# Mutating an antibody Fv against a DUF5615 domain-containing protein

The target is a DUF5615 domain-containing protein from Alphaproteobacteria.

Target sequence: MRFLADENVSRLVIERLRDESHDVLSVAETIPGAPDDDILNAADADGRILITEDRDFGEMAVRQRLALRGVILLELDRLANAAEANAVAEVVATHSERLAGNLTRTGGGGRGNLRAR

Starting Fv, numbered sequentially along each chain: VH: QVQLVQSGAEVKKPGESLKISCKGSGYTFTQYSIGWVRQKPGKGLEWVGIIATFAPIIRYSPSFQGLVTFSADKSSSTAYLQWSSLQASDTAIYYCARDGIGDYALAYDVWGQGTTVTVSS VL: QSVLTQPPSASGTPGQRVTISCSGGSSNIGSNGVNWYQQLPATAPKLLIYNNDKRPSGVSDRFSGSKSGTSASLAISGLQSVDEADYFCAAFDSSSAMTLFGGGTKLTVL

A model of the two together, with the target as the first chain:
């Protein structure tokens, strides 16, 4: 699968998804400080699922239909980065067909809200 | 072998356009940003800007905003730096450099050989 | 465009240890890793040190980097004539979202 991780997504999340043979690009590695509009346009133009920790950004993107491939929202407050990476990998493995056009949350079970359209 | 190979030296007159190239090989081009760096004769390194090659996310230094244009061609793994109207003050060596990932993030870990641009009447 | 401050020149004799300083601010050196580039005469820059103190594969352990607050230092031990080059520090500046370079230090080996 193909992902775009926004600036605040941990390196362990990115590395875990790459280790599972996903195509992951990181704003932090490519163009830190890029505006949200540029990130959204890039994800859509390159057919990528957005990964973000920013609840308002993730919810806005899906609600306004600006992230057609879907959004994974990281909600694992105060958890170790390894637990966060495992939660993302599990959501991707078990919800792959439902990511497009949806907001998928990893916090508190990661699978509670399949859609926020 | 990871490489950035730049186009050859250019001799131009003021007012002419120019497009120079930077071809990446030995790595996945779309995984890395390409930075552009200017060095005027006898001077230091100046950051021109950066392009995230996978989709055009571009940032110019304020000193170059509106003076140059970046582009990239994913199919040929090539980044471009372009002027619509050269000035004598554009005389310099222009380097492309790859912005690293992982531990190398925010460091230019691979450099092209440079393209010498001479603008004179 | 903001720059990082380096001495314009440094010198030493073979076998000596030389240091080159780099001074910046809280939004660049204070918040982000410092990189060092070596530019041998008539060549492209080469990454010498990244993320303050790390060496790429193939870079001699005679080169070391350090950072304290908003200042960084490159040290070259066992100075050799082949070390005669220009040295540039660099750091990402979070406030302007730009890479800043130092003005460069010309190292002469006497």
């Amino acid at each position: 699968m193909r992902f775009l991780a926004d600036e605040n997504v941990s390196r362990l999340v990115i590395e875990r998804l790459r280790d599972e043979s996903h195509d992951v690009l990181s704003v932090a590695e490519t163009i830190p400080g890029a505006p949200d509009d540029d990130i959204l346009n890039a994800a859509d133009a390159d057919g990528r699922i957005l990964i973000t920790e920013d609840r308002d950004f993730g919810e806005m993107a899906v609600r306004q239909r600006l992230a057609l491939r879907g959004v994974i929202l990281l909600e694992l407050d105060r958890l170790a980065n390894a637990a966060e990476a495992n939660a993302v990998a599990e959501v991707v493995a078990t919800h792959s067909e439902r990511l497009a056009g949806n907001l998928t949350r990893t916090g508190g079970g990661g699978r509670g809200n399949l859609r926020a359209r | 072998q990871v490489q950035l190979v730049q186009s050859g030296a250019e001799v131009k007159k003021p007012g002419e356009s120019l497009k120079i190239s930077c071809k990446g090989s030995g790595y996945t081009f779309t995984q890395y940003s390409i930075g552009w760096v200017r060095q005027k004769p006898g001077k230091g390194l100046e950051w021109v800007g950066i392009i995230a090659t996978f989709a055009p996310i571009i940032r110019y230094s304020p000193s170059f905003q509106g003076l140059v244009t970046f582009s990239a061609d994913k199919s040929s793994s090539t980044a471009y730096l372009q002027w619509s109207s050269l000035q004598a003050s554009d005389t310099a060596i222009y380097y492309c450099a790859r912005d690293g990932i992982g531990d190398y993030a925010l460091a230019y870990d691979v450099w092209g050989q440079g393209t010498t641009v001479t603008v004179s009447s | 465009q903001s720059v990082l401050t380096q001495p314009p020149s440094a010198s030493g004799t073979p076998g000596q240890r030389v240091t080159i300083s780099c001074s910046g601010g809280s939004s660049n050196i204070g918040s982000n890793g410092v990189n060092w580039y070596q530019q041998l005469p008539a060549t492209a820059p080469k990454l010498l040190i990244y993320n303050n103190d790390k060496r790429p594969s193939g870079v001699s352990d005679r080169f070391s980097g350090s950072k304290s607050g908003t200042s960084a230092s490159l040290a070259i031990s066992g100075l050799q004539s082949v070390d005669e080059a220009d040295y540039f520090c660099a750091a990402f500046d979070s406030s302007s979202a730009m890479t800043l370079f130092g003005g460069g230090t010309k190292l002469t080996v006497l």

All structures and binding effects here are computed, and none has been measured.

## Step 1: heavy-chain S to Q at position 33, A to S at 52, G to W at 102

Following these mutations, the Fv is predicted to bind far more weakly than the reference, currently the starting design. In the reference, S33 hydrogen-bonds to the target's T30 backbone, A52 rests against I31, and the G102 backbone hydrogen-bonds to E29. The variant has no reliable pose, but larger side chains plausibly crowd this close fit.

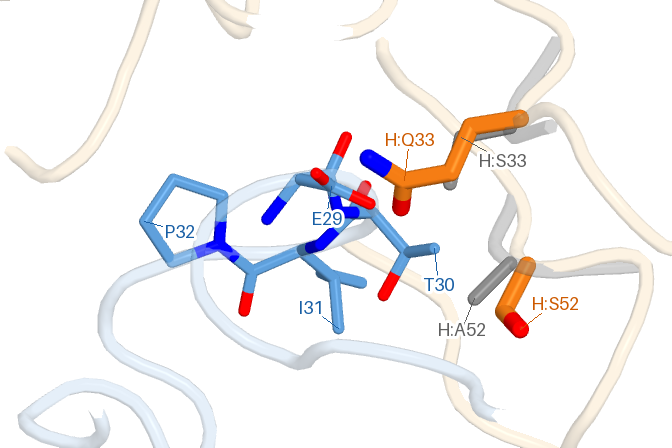
Heavy-chain Q33 and S52 overlaid on the reference pose near target E29 to P32, with old side chains gray, new ones orange and target residues blue. The close-ups each come from a single predicted structure, whose polar contacts are dashed; some don't hold up in repeat predictions, and the text doesn't count them.

## Step 2: heavy-chain I to P at position 50, I to V at 58, G to E at 102

The predicted effect is a large reduction in binding, with no dependable pose. I50 in CDR-H2 normally contacts target I31, which I58 only grazes. Proline may distort the backbone, and E102 would bring an acid toward target E29.

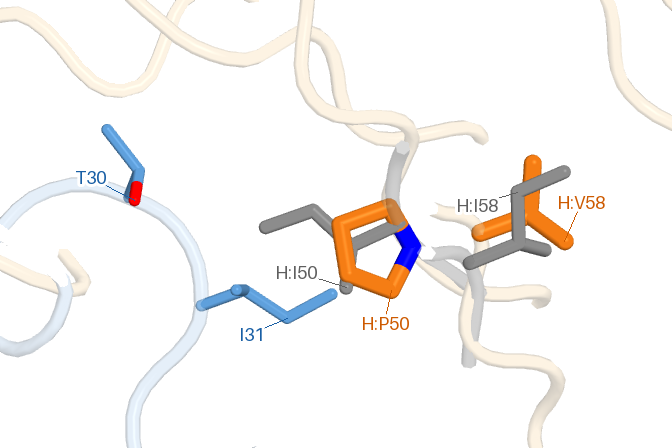
Heavy-chain P50 and V58 overlaid near target T30 and I31.

## Step 3: heavy-chain A to D at position 52, F to L at 54

This variant falls far below the reference in predicted binding and cannot be placed reliably. The F54 ring normally lies against target L4, L25, A42 and D46. Leucine probably covers less of that patch, while D52 would put a charge beside the target's hydrophobic I31.

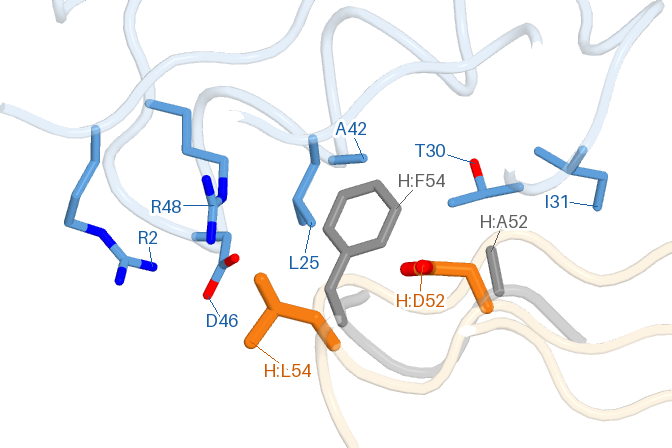
Heavy-chain L54 and D52 overlaid near target L25, I31, A42 and D46.

## Step 4: heavy-chain A to M at position 52, I to Y at 57, R to L at 59

Carrying these mutations, the Fv is expected to bind far worse. In the reference, I57 sits against target I31, D38 and A42, and R59 hydrogen-bonds to the G33 backbone. The new pose is uncertain, but leucine cannot make that bond, and methionine and tyrosine may overfill the space around I31.

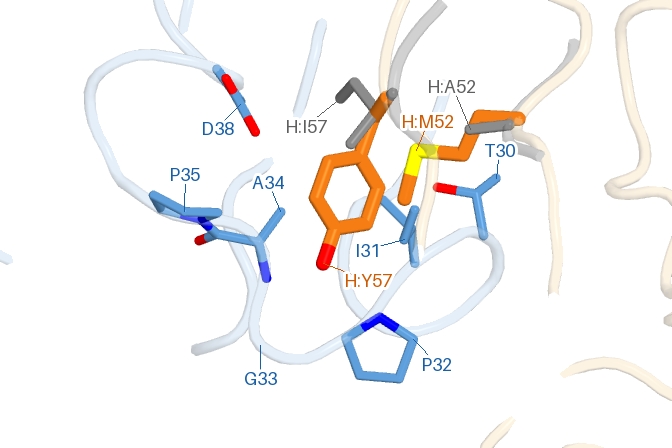
Heavy-chain Y57 and M52 overlaid near target I31, A34 and D38.

## Step 5: heavy-chain I to T at position 57 and I to M at 58, light-chain F to P at 92

With these mutations, predicted binding is weaker, and no pose is trustworthy. Threonine offers target I31 less hydrophobic surface than I57, and proline removes the CDR-L3 ring that meets target P32. Either could matter, and the marginal position 58 cannot be judged separately.

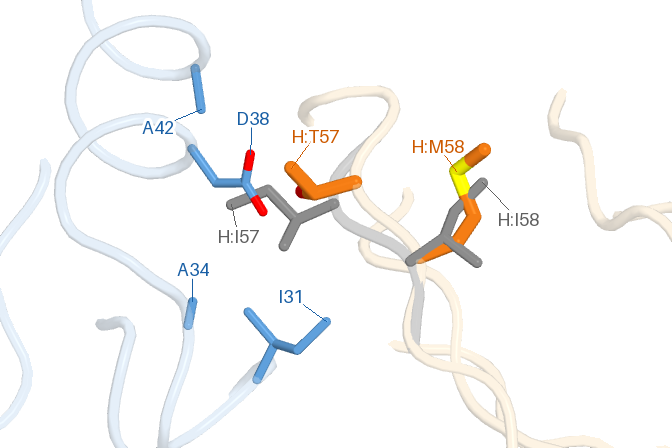
Heavy-chain T57 and M58 overlaid near target I31, D38 and A42.

## Step 6: heavy-chain F to V at position 54, I to H at 101

Computed binding drops sharply against the reference, and the pose is unresolved. Valine is probably too short to span the target patch that F54 covers. The simultaneous replacement of I101, which lies along target E29, may also contribute.

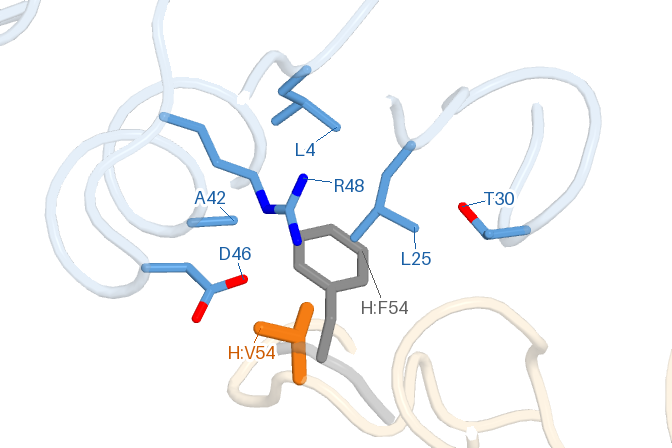
Heavy-chain V54 overlaid near target L4, L25, A42 and D46.

## Step 7: heavy-chain S to T at position 33, I to P at 101, D to W at 103

This combination greatly underperforms the reference in predicted binding and yields no credible pose. Tryptophan cannot replace the salt bridge between D103 and target R11. Proline may reshape CDR-H3 beside E29, and threonine keeps a hydroxyl but adds bulk near T30.

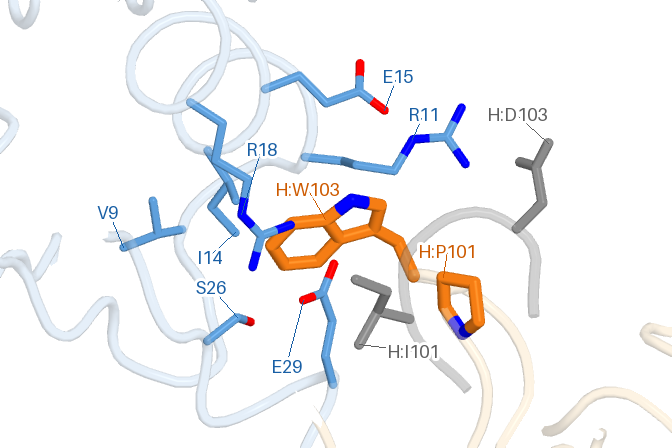
Heavy-chain W103 and P101 overlaid near target R11, R18 and E29.

## Step 8: heavy-chain R to A at position 59 and D to K at 99, light-chain A to W at 97

Carrying these, the Fv is modelled as binding far worse, without a settled pose. Alanine gives up R59's bond to the target backbone. D99 only brushes target E29 and T30, as A97 does P32, so their much larger replacements may lack room.

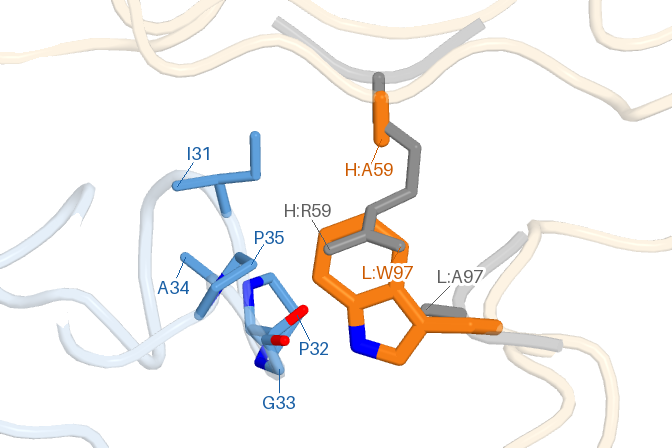
Light-chain W97 and heavy-chain A59 near target I31 to P35.

## Step 9: heavy-chain D to N at position 99, light-chain M to I at 98

Following these mutations, the Fv is predicted to bind far more strongly, and it becomes the reference. Where D99 hardly reached the target, N99 hydrogen-bonds to the E29 backbone. An amide can donate a hydrogen bond, unlike a carboxylate, and removes a negative charge near E29 without adding bulk. Light-chain position 98 has no persistent target contact before or after, so N99 is the likelier cause, though it is not tested alone.

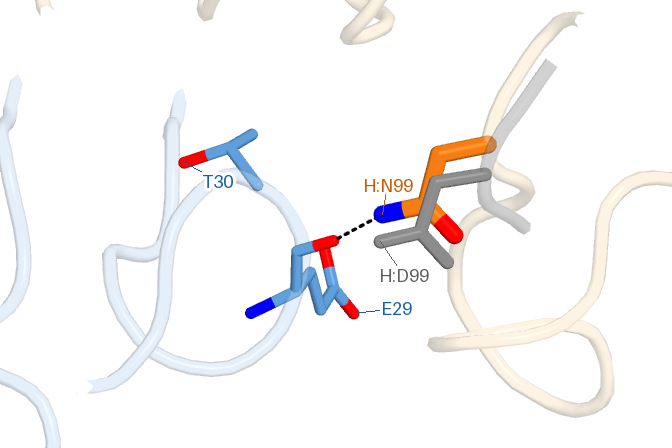
Heavy-chain N99 beside target E29 and T30.

## Step 10: heavy-chain I to L at position 50, F to Q at 54, R to I at 59

The predicted effect against the new reference is a steep loss, with no reliable pose. R59 in this reference touches target I31 and hydrogen-bonds to the P32 and G33 backbones, bonds isoleucine cannot make. Polar glutamine seems a poor substitute for the F54 ring, and leucine may fit I31 differently.

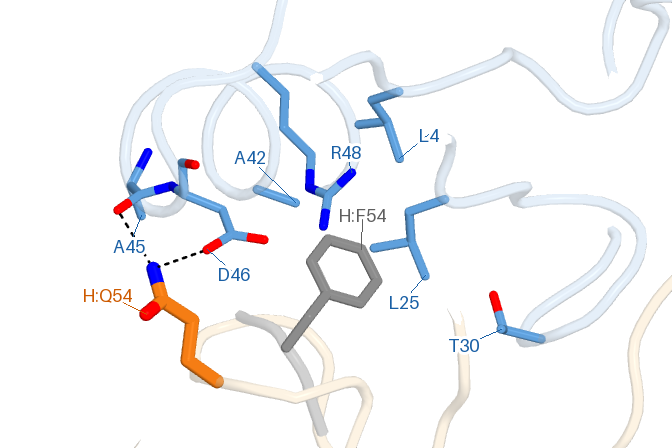
Heavy-chain Q54 near target L4, L25, A42 and D46.

## Step 11: heavy-chain Y to H at position 32, light-chain S to K at 95

This variant roughly matches the reference in predicted binding and is not kept. Neither position, in CDR-H1 or CDR-L3, holds a lasting target contact before or after, which probably explains the tolerance.

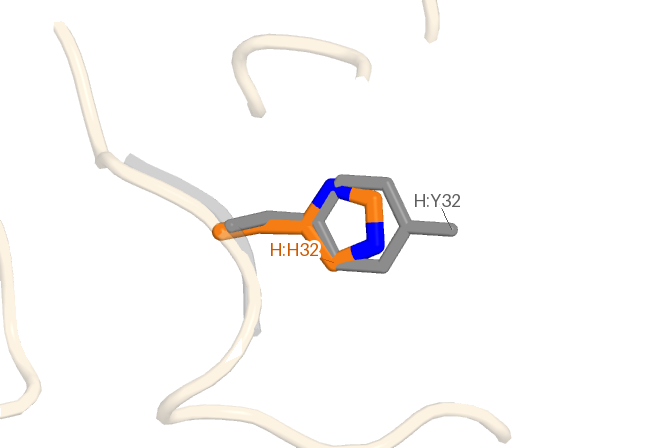
Heavy-chain H32, with no target residue close enough to draw.

## Step 12: heavy-chain Q to W at position 31, I to R at 57

Carrying this pair, the Fv is expected to bind far worse, and its placement is uncertain. Q31 normally hydrogen-bonds to target D23 and leans on L25, where tryptophan may be too large. R57 might seem a partner for target D38, but it puts a charge where isoleucine meets the nonpolar I31 and A42.

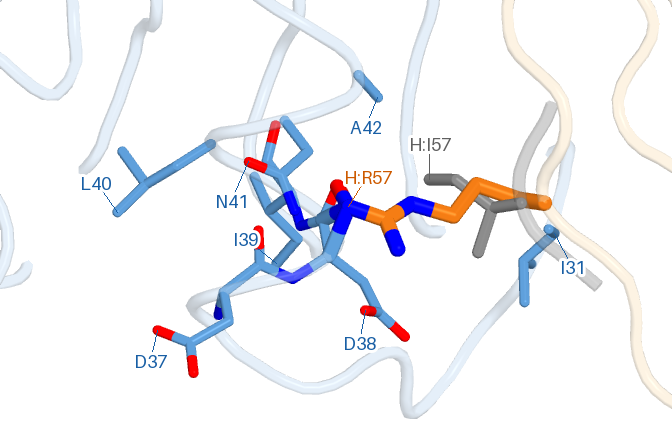
Heavy-chain R57 near target I31, D38 and A42.

## Step 13: light-chain F to Y at position 92, A to P at 97

After these mutations, predicted binding is about as strong as before, and the reference stays. Y92 keeps the ring contact with target P32 and adds a hydrogen bond to its backbone. Meanwhile, P97 loses alanine's faint contact with P32 and G33, and heavy-chain R59 loses its bond to G33. These changes may cancel.

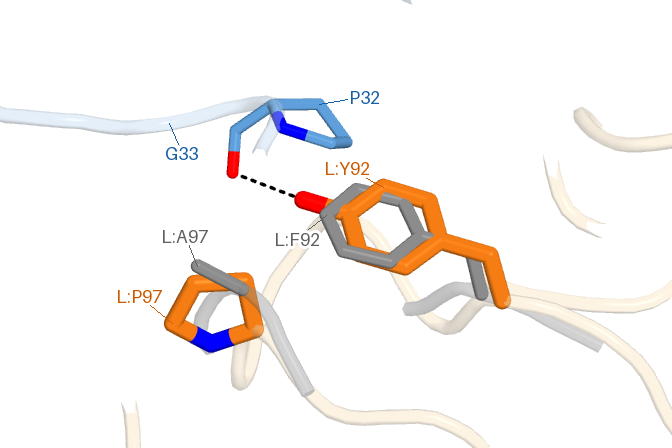
Light-chain Y92 and P97 near target P32 and G33.

## Step 14: heavy-chain R to E at position 59, L to T at 106

The computed effect is a large reduction in binding. E59 still touches target I31 but loses the hydrogen bonds to the P32 and G33 backbones, presumably because it cannot donate to carbonyls. T106 gives up leucine's contact with P32. Both mutations thus loosen the hold on the same target loop.

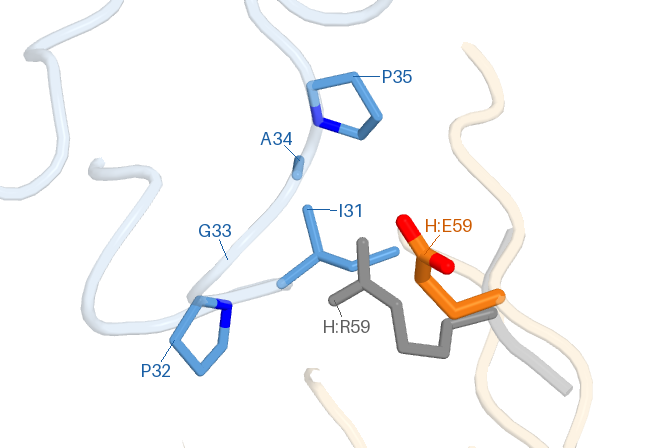
Heavy-chain E59 near target I31 to P35.

## Step 15: heavy-chain I to R at position 101, light-chain F to Y at 92 and A to L at 97

This variant outperforms the reference in predicted binding and replaces it. Where I101 simply lay against target E29, R101 forms a salt bridge with it and hydrogen-bonds to the V24 backbone, despite the like charge of target R18 nearby. Y92 again bonds to the P32 backbone, while L97, like alanine, only skims P32 and G33. Heavy-chain I57 gains contact with A34, and R59 again loses its G33 bond. Since Y92 also appears in the neutral step 13, R101 is the likeliest contributor, although it is not isolated.

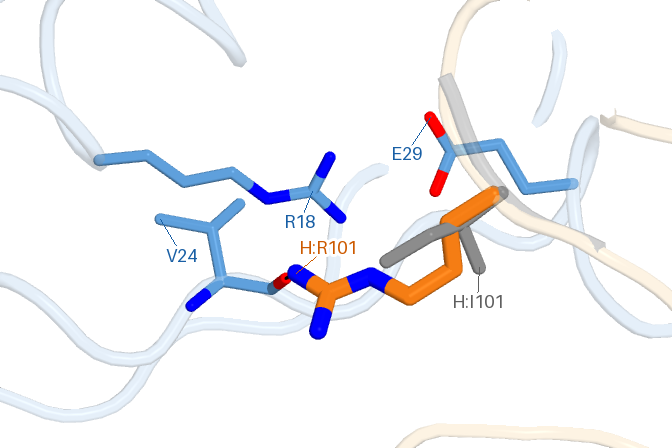
Heavy-chain R101 among target R18, V24 and E29.

## The resulting design

The step 15 design is the best overall, carrying heavy-chain N99 and R101 and light-chain Y92, L97 and I98. It is predicted to bind far better than the start, with moderate confidence in the modelled interface.

Final sequences: VH: QVQLVQSGAEVKKPGESLKISCKGSGYTFTQYSIGWVRQKPGKGLEWVGIIATFAPIIRYSPSFQGLVTFSADKSSSTAYLQWSSLQASDTAIYYCARNGRGDYALAYDVWGQGTTVTVSS VL: QSVLTQPPSASGTPGQRVTISCSGGSSNIGSNGVNWYQQLPATAPKLLIYNNDKRPSGVSDRFSGSKSGTSASLAISGLQSVDEADYFCAAYDSSSLITLFGGGTKLTVL

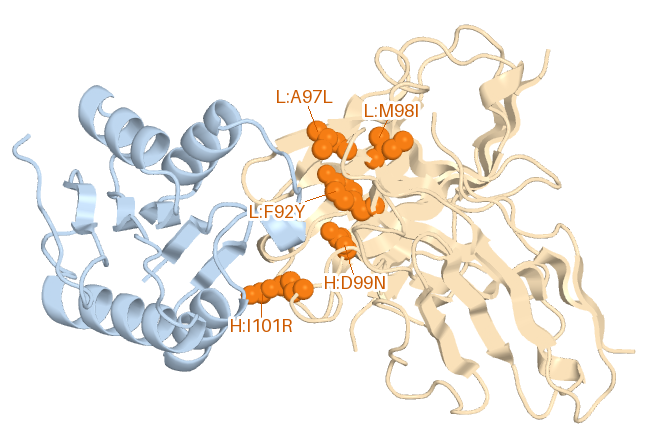
The final complex, with the target pale blue, the Fv pale orange and side chains that differ from the start as orange spheres.

## What this target wants

The predictions favor a close fit around target E29 to G33. On the heavy chain, that means a neutral amide at 99 and arginine at 101 facing E29, small S33, A52 and G102, aliphatic I50 and I57 against I31, and R59 donating to the loop backbone. Target P32 suits heavy-chain L106 and an aromatic ring at light-chain 92.

Beyond that stretch, the models favor heavy-chain F54 over target L4, L25 and A42, flanked by salt bridges from heavy-chain D103 to target R11 and from framework K74 to target D46.

The predictions argue against crowding the small positions, losing the ring at 54, putting charge at 52 or 57, and replacing R59. Because mutations always come in groups here, these preferences for individual positions remain inferences.